The starting design is a 113-residue nanobody (VHH) directed at a cupin domain-containing protein from Achromobacter, whose sequence here may cover only one domain. All structures and outcomes are computed, with each effect judged by comparing modelled interfaces, and none has been measured.

Target sequence: MKLIQDSDEVETSMQGIAHRTIASHRDGLTGLSVWHQKIAVGMATPDHWHECSEVIVCEQGRGRVESDEGSLRFSAGMSVAIPGCVVHQIFNDGQDTLVIRGILAASPVEVFHPDGEPLPLPWIS

Starting nanobody: DVQLVESGGGLVQPGGSLRLSCAASESIGSLLNIAWYRQGPGEQRELVAVINIEGNTYYADSVKGRFTISRDNAKNMVYLLMSNLRPEDTAVYYCNRKKKEPWGQGTQVTVSS

Predicted complex (target, then binder):
Amino acid sequence: MKLIQDSDEVETSMQGIAHRTIASHRDGLTGLSVWHQKIAVGMATPDHWHECSEVIVCEQGRGRVESDEGSLRFSAGMSVAIPGCVVHQIFNDGQDTLVIRGILAASPVEVFHPDGEPLPLPWIS
Amino acid sequence: DVQLVESGGGLVQPGGSLRLSCAASESIGSLLNIAWYRQGPGEQRELVAVINIEGNTYYADSVKGRFTISRDNAKNMVYLLMSNLRPEDTAVYYCNRKKKEPWGQGTQVTVSS
Repeated sequence: MKLIQDSDEVETSMQGIAHRTIASHRDGLTGLSVWHQKIAVGMATPDHWHECSEVIVCEQGRGRVESDEGSLRFSAGMSVAIPGCVVHQIFNDGQDTLVIRGILAASPVEVFHPDGEPLPLPWIS
Repeated sequence: DVQLVESGGGLVQPGGSLRLSCAASESIGSLLNIAWYRQGPGEQRELVAVINIEGNTYYADSVKGRFTISRDNAKNMVYLLMSNLRPEDTAVYYCNRKKKEPWGQGTQVTVSS
């Protein structure tokens, strides 16, 4: 087992998103990934999907998840459960940095554009 | 390692229906996400539908509302029910769990009047 420190977010080429892979297959976990992300004010993830389920834990700020299943607003202290295969986009809907922790039921995680083309991540998943 | 075998293709008229089958050769512990792809003449292979282990589904826009992917875990089978078929659905159809090599033999679907 490994102790992992959270303080190492890195700016990415994905505009407005700083990312840290907290835990993954590189730590010996084959069925689980934990991502930590900061999303700048007014910014959002791409619209995307992945086969695995995801839970987004909001640690700071306010956000919105948009999907074909509807729209959900969330803030610090809330979590959003996103079934696999659902196309979704996460927006920073607030006036401060949105800080989220993503728990994904796969490692590595393959991500796709809505049209099914692979979406290359600017981080090692 | 699980082998996947496609079957159920054939010749059908426009507006017709077919059900494709994807049979897993072994090991129920390997029941993971399954995808259907297709490749038309001279075209790149394209994603058609996905079903994950929980039964959640994804469909390409070109087939939404016409195709239905389903799974029967007791039989280690995944199905693609294709309805209201069009000539542009003509392709070799493949099922795959890795979304890459190796691919099976596939099953030919031909939609022609």

Residues are numbered sequentially along each chain, without an antibody numbering scheme. The nanobody sits against a group of target loops, mainly through CDR2. Its Tyr58 rests on target Trp49 and Cys85 and hydrogen-bonds to the backbone of Pro114 and Gly116. Binder Asn52 bonds to the backbone of target Glu51 and touches Cys85, while binder Glu54 bonds to target Ser53. Val50 lies against target Trp49 and Glu51, and framework Leu47 also meets Trp49. From CDR1, Asn33 hydrogen-bonds to Glu51. From CDR3, Lys99 forms a salt bridge with the same glutamate and leans on target Phe112.

Every change is made in the nanobody, and each variant is compared with the reference, the best design up to that point.

## Variant 1: positions 54 and 58

E54D+Y58W is a better predicted binder than the starting design. The shorter Asp54 loses the hydrogen bond to target Ser53 and makes no steady contact. Trp58 keeps the contact with target Trp49 and the bond to the Pro114 backbone. It leaves Cys85, which binder Asn56 now touches, and lies against Asp115 and Gly116 in place of bonding to Gly116. The broader indole ring may cover this loop more fully, although the two changes are not separated. Both are carried forward.

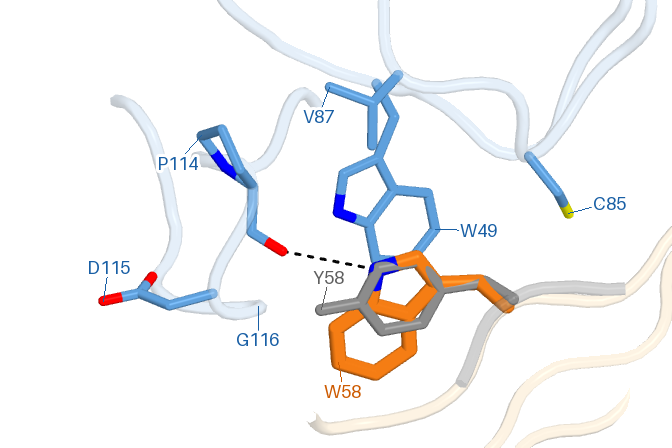
Y58W is shown among target Trp49, Cys85 and Pro114 to Gly116, with the old side chain in gray, the new one in orange and target residues in blue. Here and below, any dashes link polar atoms that lie close in one sampled model; the description keeps to bonds found in a majority of the models.

## Variant 2: positions 31 and 98

L31G+K98V also gives a better predicted binder. Neither leucine nor glycine at CDR1 position 31 has a steady target contact. In CDR3, Lys98 only grazes target Glu110, whereas Val98 settles against Glu51 and Phe112. Binder Lys99 trades its salt bridge with Glu51 for one with Glu110, and Val50 loses touch with Glu51. A compact nonpolar group beside the phenylalanine ring is a plausible source of the gain, but an indirect effect of Gly31 remains possible. This variant becomes the reference.

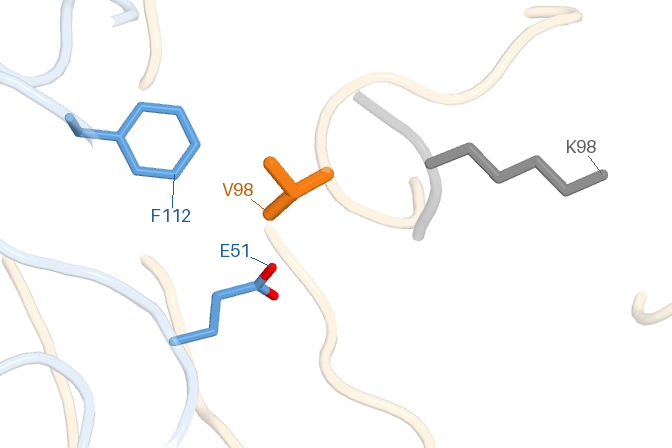
K98V is shown beside target Glu51 and Phe112, with the old binder laid onto the new pose.

## Variant 3: positions 33 and 50

N33G+V50A yields a poorer predicted binder. Gly33 bonds to target Glu51 through its backbone but lacks the side chain that Asn33 lays against it. Ala50 still touches target Trp49. New contacts appear from binder Leu47 to Gly116, Asn52 to Glu51 and Lys99 to Pro108, yet they do not make up the difference. Trimming both side chains probably loosens the fit around Trp49 and Glu51, and the reference stands.

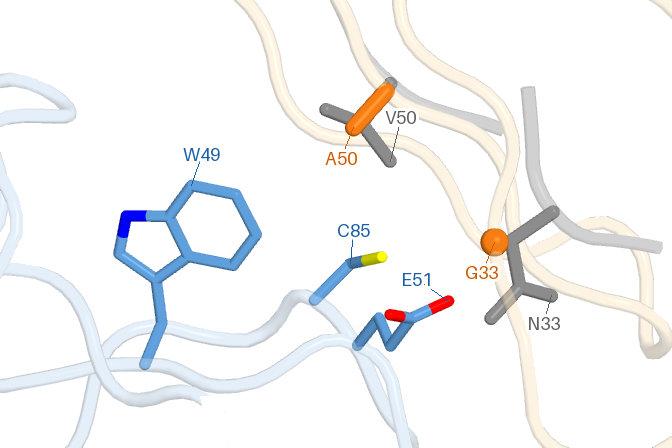
N33G and V50A are shown with target Trp49, Glu51 and Cys85.

## Variant 4: positions 56 and 58

With N56D+W58R, the nanobody is a far poorer predicted binder. It has no reliable pose, so no new contacts can be assigned. In the reference, Asn56 touches target Cys85 and Trp58 spans Trp49 and the Pro114 to Gly116 loop. Replacing a neutral amide and an aromatic ring with charged groups may be costly where these positions press against the target. Neither change is kept.

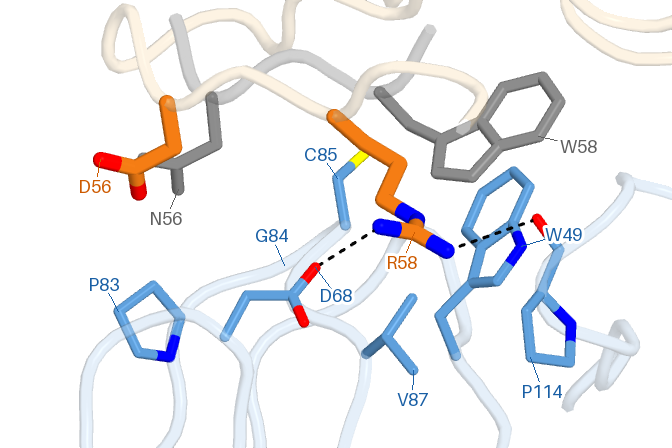
N56D and W58R are shown near target Trp49, Pro83 to Cys85 and Pro114.

## Variant 5: positions 98 and 99

V98P+K99E is a poorer predicted binder than the reference. Pro98 retains the contact with target Glu51 but loses Phe112, and proline also restricts the CDR3 backbone. Glu99 still lies against target Glu110, placing like charges together where lysine forms a salt bridge. Either effect could account for the decline, and Val98 and Lys99 stay.

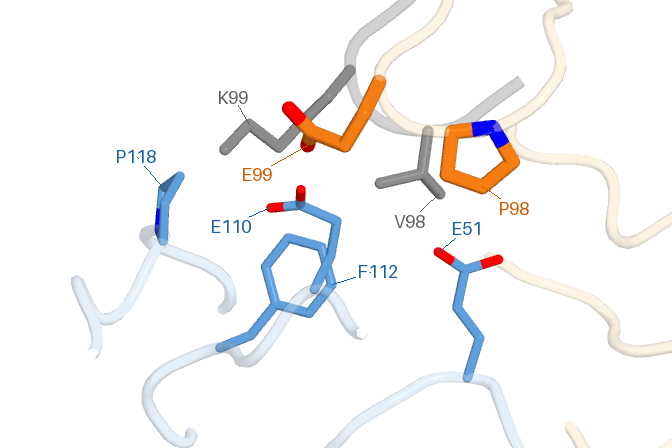
V98P and K99E are shown with target Glu51, Glu110, Phe112 and Pro118.

## Variant 6: positions 56 and 57

The pair N56S+T57V makes a far poorer predicted binder. The model cannot place it with confidence. In the reference, Asn56 rests on target Cys85 and Thr57 only brushes it. Serine shortens the first side chain, and valine replaces the hydroxyl of the second with a methyl group. Such modest contacts do not explain so large a loss, which may instead reflect altered CDR2 shape. The variant is set aside.

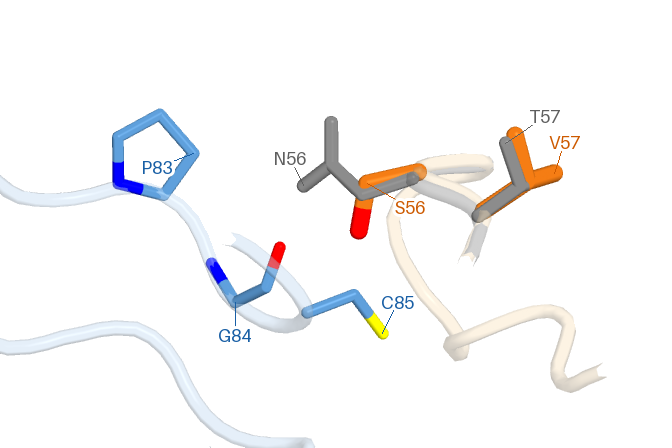
N56S and T57V are shown near target Pro83, Gly84 and Cys85, with the variant laid onto the earlier design's pose.

## Variant 7: positions 29 and 99

G29I+K99R produces a better predicted binder. CDR1 position 29 has no steady target contact before or after. Arg99 preserves the salt bridge with target Glu110 and also lies against Phe112 and Pro118. Its flat guanidinium group and long reach seem suited to an acid flanked by ring-shaped side chains, though a contribution from Ile29 cannot be excluded. Both changes enter the reference, in which Asn56 now only skims target Pro83, Gly84 and Cys85.

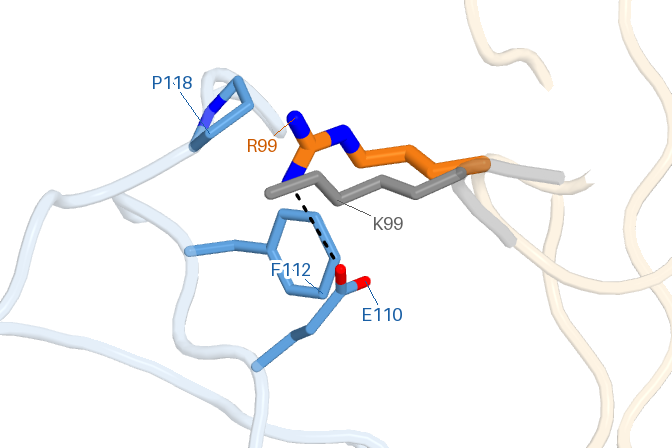
K99R is shown with target Glu110, Phe112 and Pro118.

## Variant 8: positions 54 and 56

D54R+N56L is a much poorer predicted binder. No dependable binding geometry emerges. Asp54 has no steady target contact in the reference and Asn56 only light ones, so lost contacts offer little explanation. The charge reversal at 54 or the loss of the polar amide at 56 may disturb the CDR2 turn. The reference is unchanged.

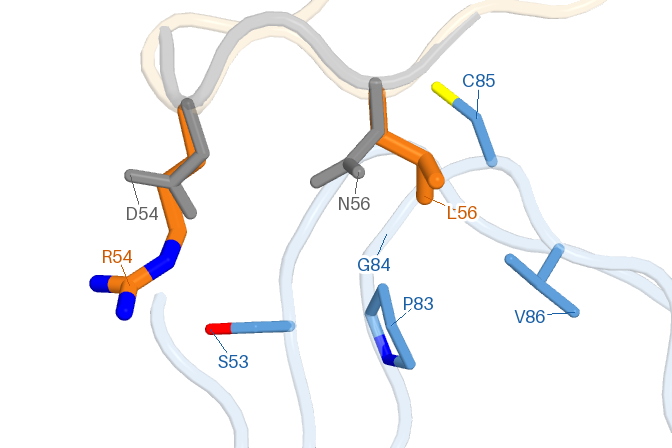
D54R and N56L are shown near target Ser53 and Pro83 to Val86, with the variant laid onto the earlier design's pose.

## Variant 9: positions 52 and 98

Introducing N52D+V98T gives a far poorer predicted binder. Its placement is uncertain, although both changes nearly preserve side-chain shape. Asn52 bonds to the backbone of target Glu51, and aspartate would remove a hydrogen-bond donor while bringing a negative charge near that acid. Threonine would put a hydroxyl where Val98 meets target Phe112. Chemistry may therefore matter more than size in at least one of these places. Both changes are dropped.

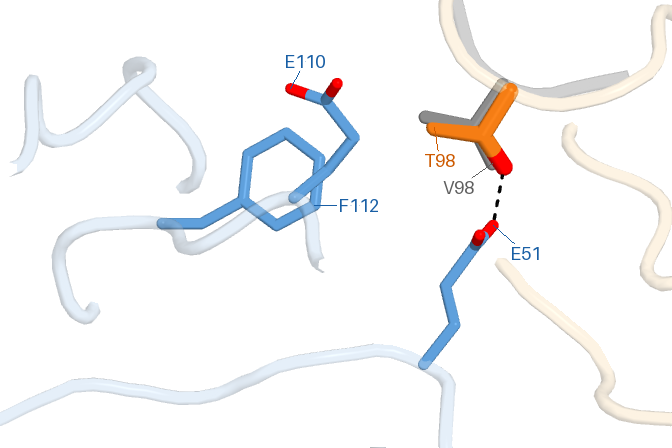
V98T is shown with target Glu51, Glu110 and Phe112.

## Variant 10: positions 54 and 56

D54Y+N56Q is a far poorer predicted binder as well. Tyr54, like aspartate, makes no steady target contact. The longer Gln56 lies against target Pro83 and Gly84 and hydrogen-bonds to the Gly84 backbone. The contacts thus look richer than before and do not account for the outcome, a reminder that an added hydrogen bond need not improve a design. Asp54 and Asn56 remain.

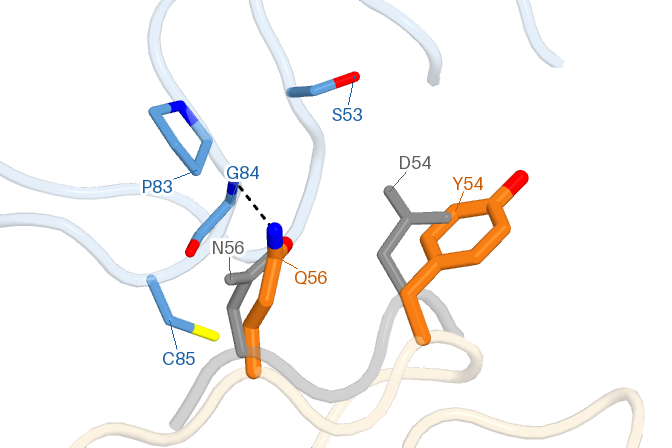
D54Y and N56Q are shown with target Ser53, Pro83, Gly84 and Cys85.

## Variant 11: positions 52 and 56

For N52Y+N56L, the result is a much poorer predicted binder. The model settles on no trustworthy arrangement. Tyrosine is probably too long to reproduce the bond from Asn52 to the target Glu51 backbone, and could crowd Cys85. Leu56 also appears in variant 8, with a similar result, so the loss cannot be assigned to Tyr52 alone. Neither is adopted.

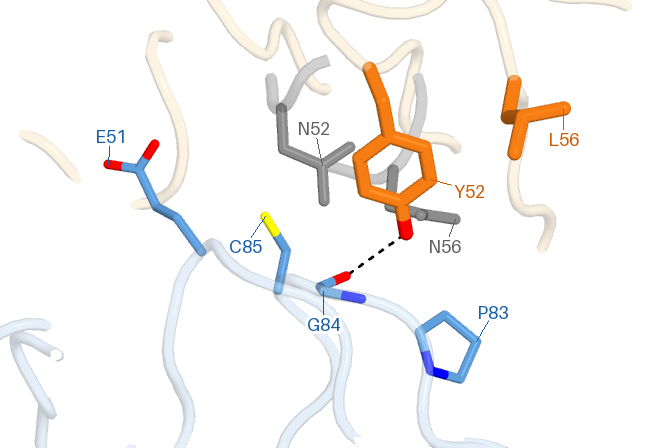
N52Y and N56L are shown with target Glu51, Pro83, Gly84 and Cys85.

## Variant 12: positions 52 and 58

N52L+W58T makes the nanobody a far poorer predicted binder. Its position on the target is unresolved. Leucine is close to asparagine in size, but its side chain cannot hydrogen-bond to the target Glu51 backbone. Threonine is probably too small to span Trp49 and the Pro114 to Gly116 loop as Trp58 does. The reference holds.

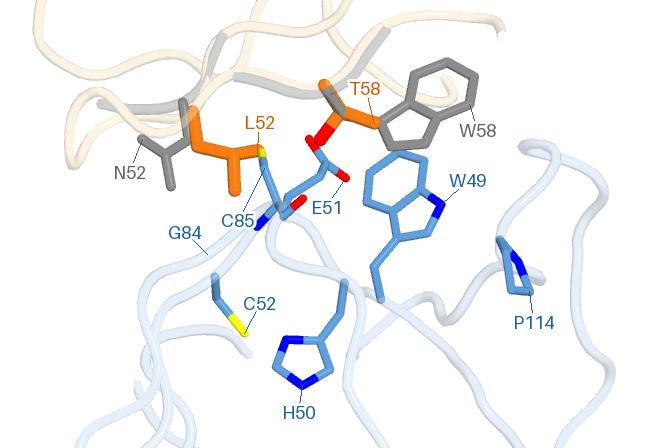
N52L and W58T are shown near target Trp49 to Cys52, Cys85 and Pro114, with the variant laid onto the earlier design's pose.

## Variant 13: positions 58 and 99

W58Y+R99I, which restores the original tyrosine, is a far poorer predicted binder. Tyr58 rests on target Trp49 and Cys85 and bonds to the backbone of Pro114, Asp115 and Gly116, but lacks the indole's close packing on that loop. Ile99 keeps the contact with target Phe112 while losing both Pro118 and the salt bridge to Glu110. The result is consistent with variants 1 and 7 in favoring tryptophan and arginine, without showing which matters more. Both stay in place.

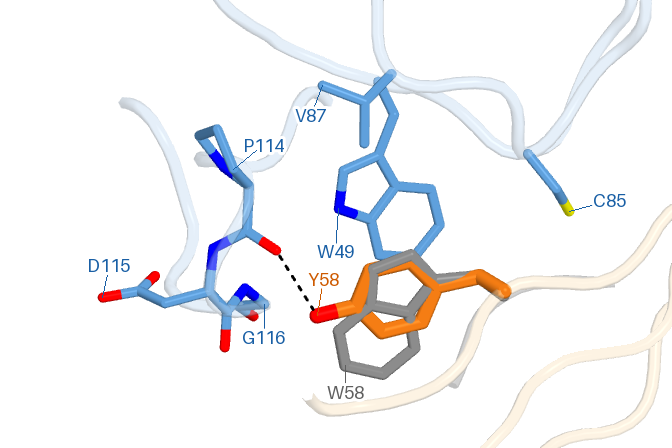
W58Y is shown with target Trp49, Cys85, Val87 and Pro114 to Gly116.

## Variant 14: positions 56 and 58

A far poorer predicted binder results from N56D+W58E. No convincing complex is obtained. Glutamate removes the ring that meets target Trp49 and could bring a negative charge near Asp115. Variant 4 fares similarly with a positive charge at 58, so the shared loss of the ring, or the shared Asp56, is a likelier cause than the sign of that charge. The changes are discarded.

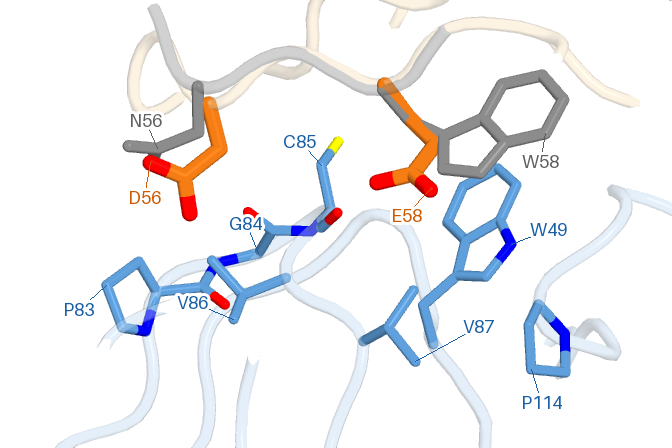
N56D and W58E are shown near target Trp49, Pro83 to Val87 and Pro114, with the variant laid onto the earlier design's pose.

## Variant 15: positions 33 and 52

N33K+N52H is a much poorer predicted binder than the reference. Its docking is too uncertain to interpret. Both asparagines hydrogen-bond to target Glu51 in the reference. Lysine could in principle pair with that acid and histidine can donate a hydrogen bond, but both are larger and may not fit the spacing. The asparagines are retained.

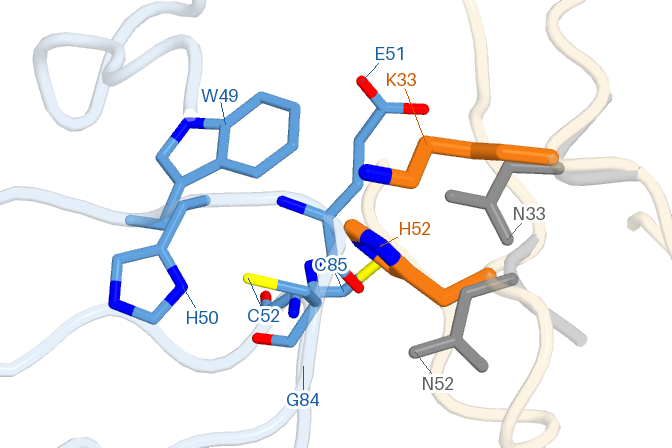
N33K and N52H are shown near target Trp49 to Cys52, Gly84 and Cys85, with the variant laid onto the earlier design's pose.

## Variant 16: positions 56 and 98

With N56V+V98I, the design is a far poorer predicted binder. It again lacks a well-defined pose. Isoleucine adds a single carbon where Val98 meets target Glu51 and Phe112, and might overfill that space. Valine removes the amide at 56, beside target Pro83 to Cys85. Because every variant replacing Asn56 falls sharply, that change is the stronger suspect, though it is never tested alone. The reference is kept.

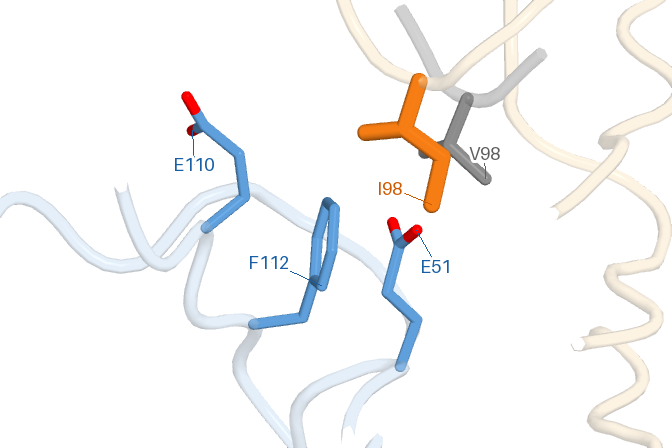
V98I is shown with target Glu51, Glu110 and Phe112.

## The resulting design and the target's preferences

The best design overall is variant 7, which carries G29I+L31G+E54D+Y58W+K98V+K99R. It is a far better predicted binder than the starting design, and its interface is modelled with confidence.

Final nanobody: DVQLVESGGGLVQPGGSLRLSCAASESIISGLNIAWYRQGPGEQRELVAVINIDGNTWYADSVKGRFTISRDNAKNMVYLLMSNLRPEDTAVYYCNRVRKEPWGQGTQVTVSS

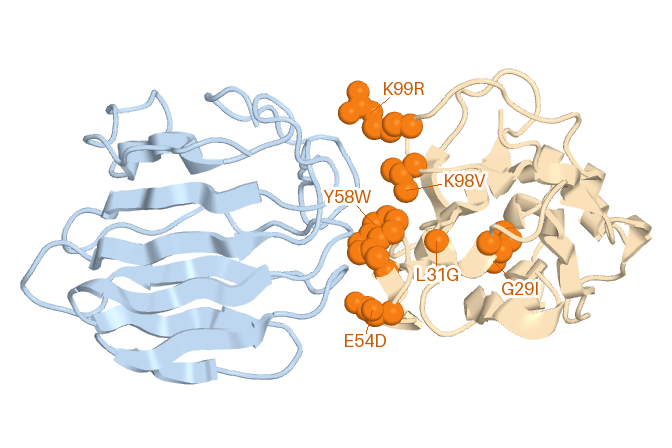
The whole final complex is shown with the target in pale blue, the binder in pale orange and the side chains that differ from the start as orange spheres.

Because the changes come in pairs, preferences at single positions are inferences. The predictions favor a large aromatic residue at binder position 58, with tryptophan covering target Trp49 and the Pro114 to Gly116 loop, and Leu47 supporting the Trp49 contact. They favor short, neutral amides at 33 and 52 to hydrogen-bond with target Glu51. In CDR3, they favor compact, nonpolar valine at 98 against Glu51 and Phe112, and a positive residue at 99, preferably arginine, to pair with Glu110 while reaching Phe112 and Pro118. Asn56 is best retained despite its light contacts, whereas Ile29, Gly31 and Asp54 have no steady contact and no established role.

The predictions disfavor replacing the asparagines at 33, 52 or 56, putting a small or charged side chain at 58, and giving up the positive charge that faces target Glu110.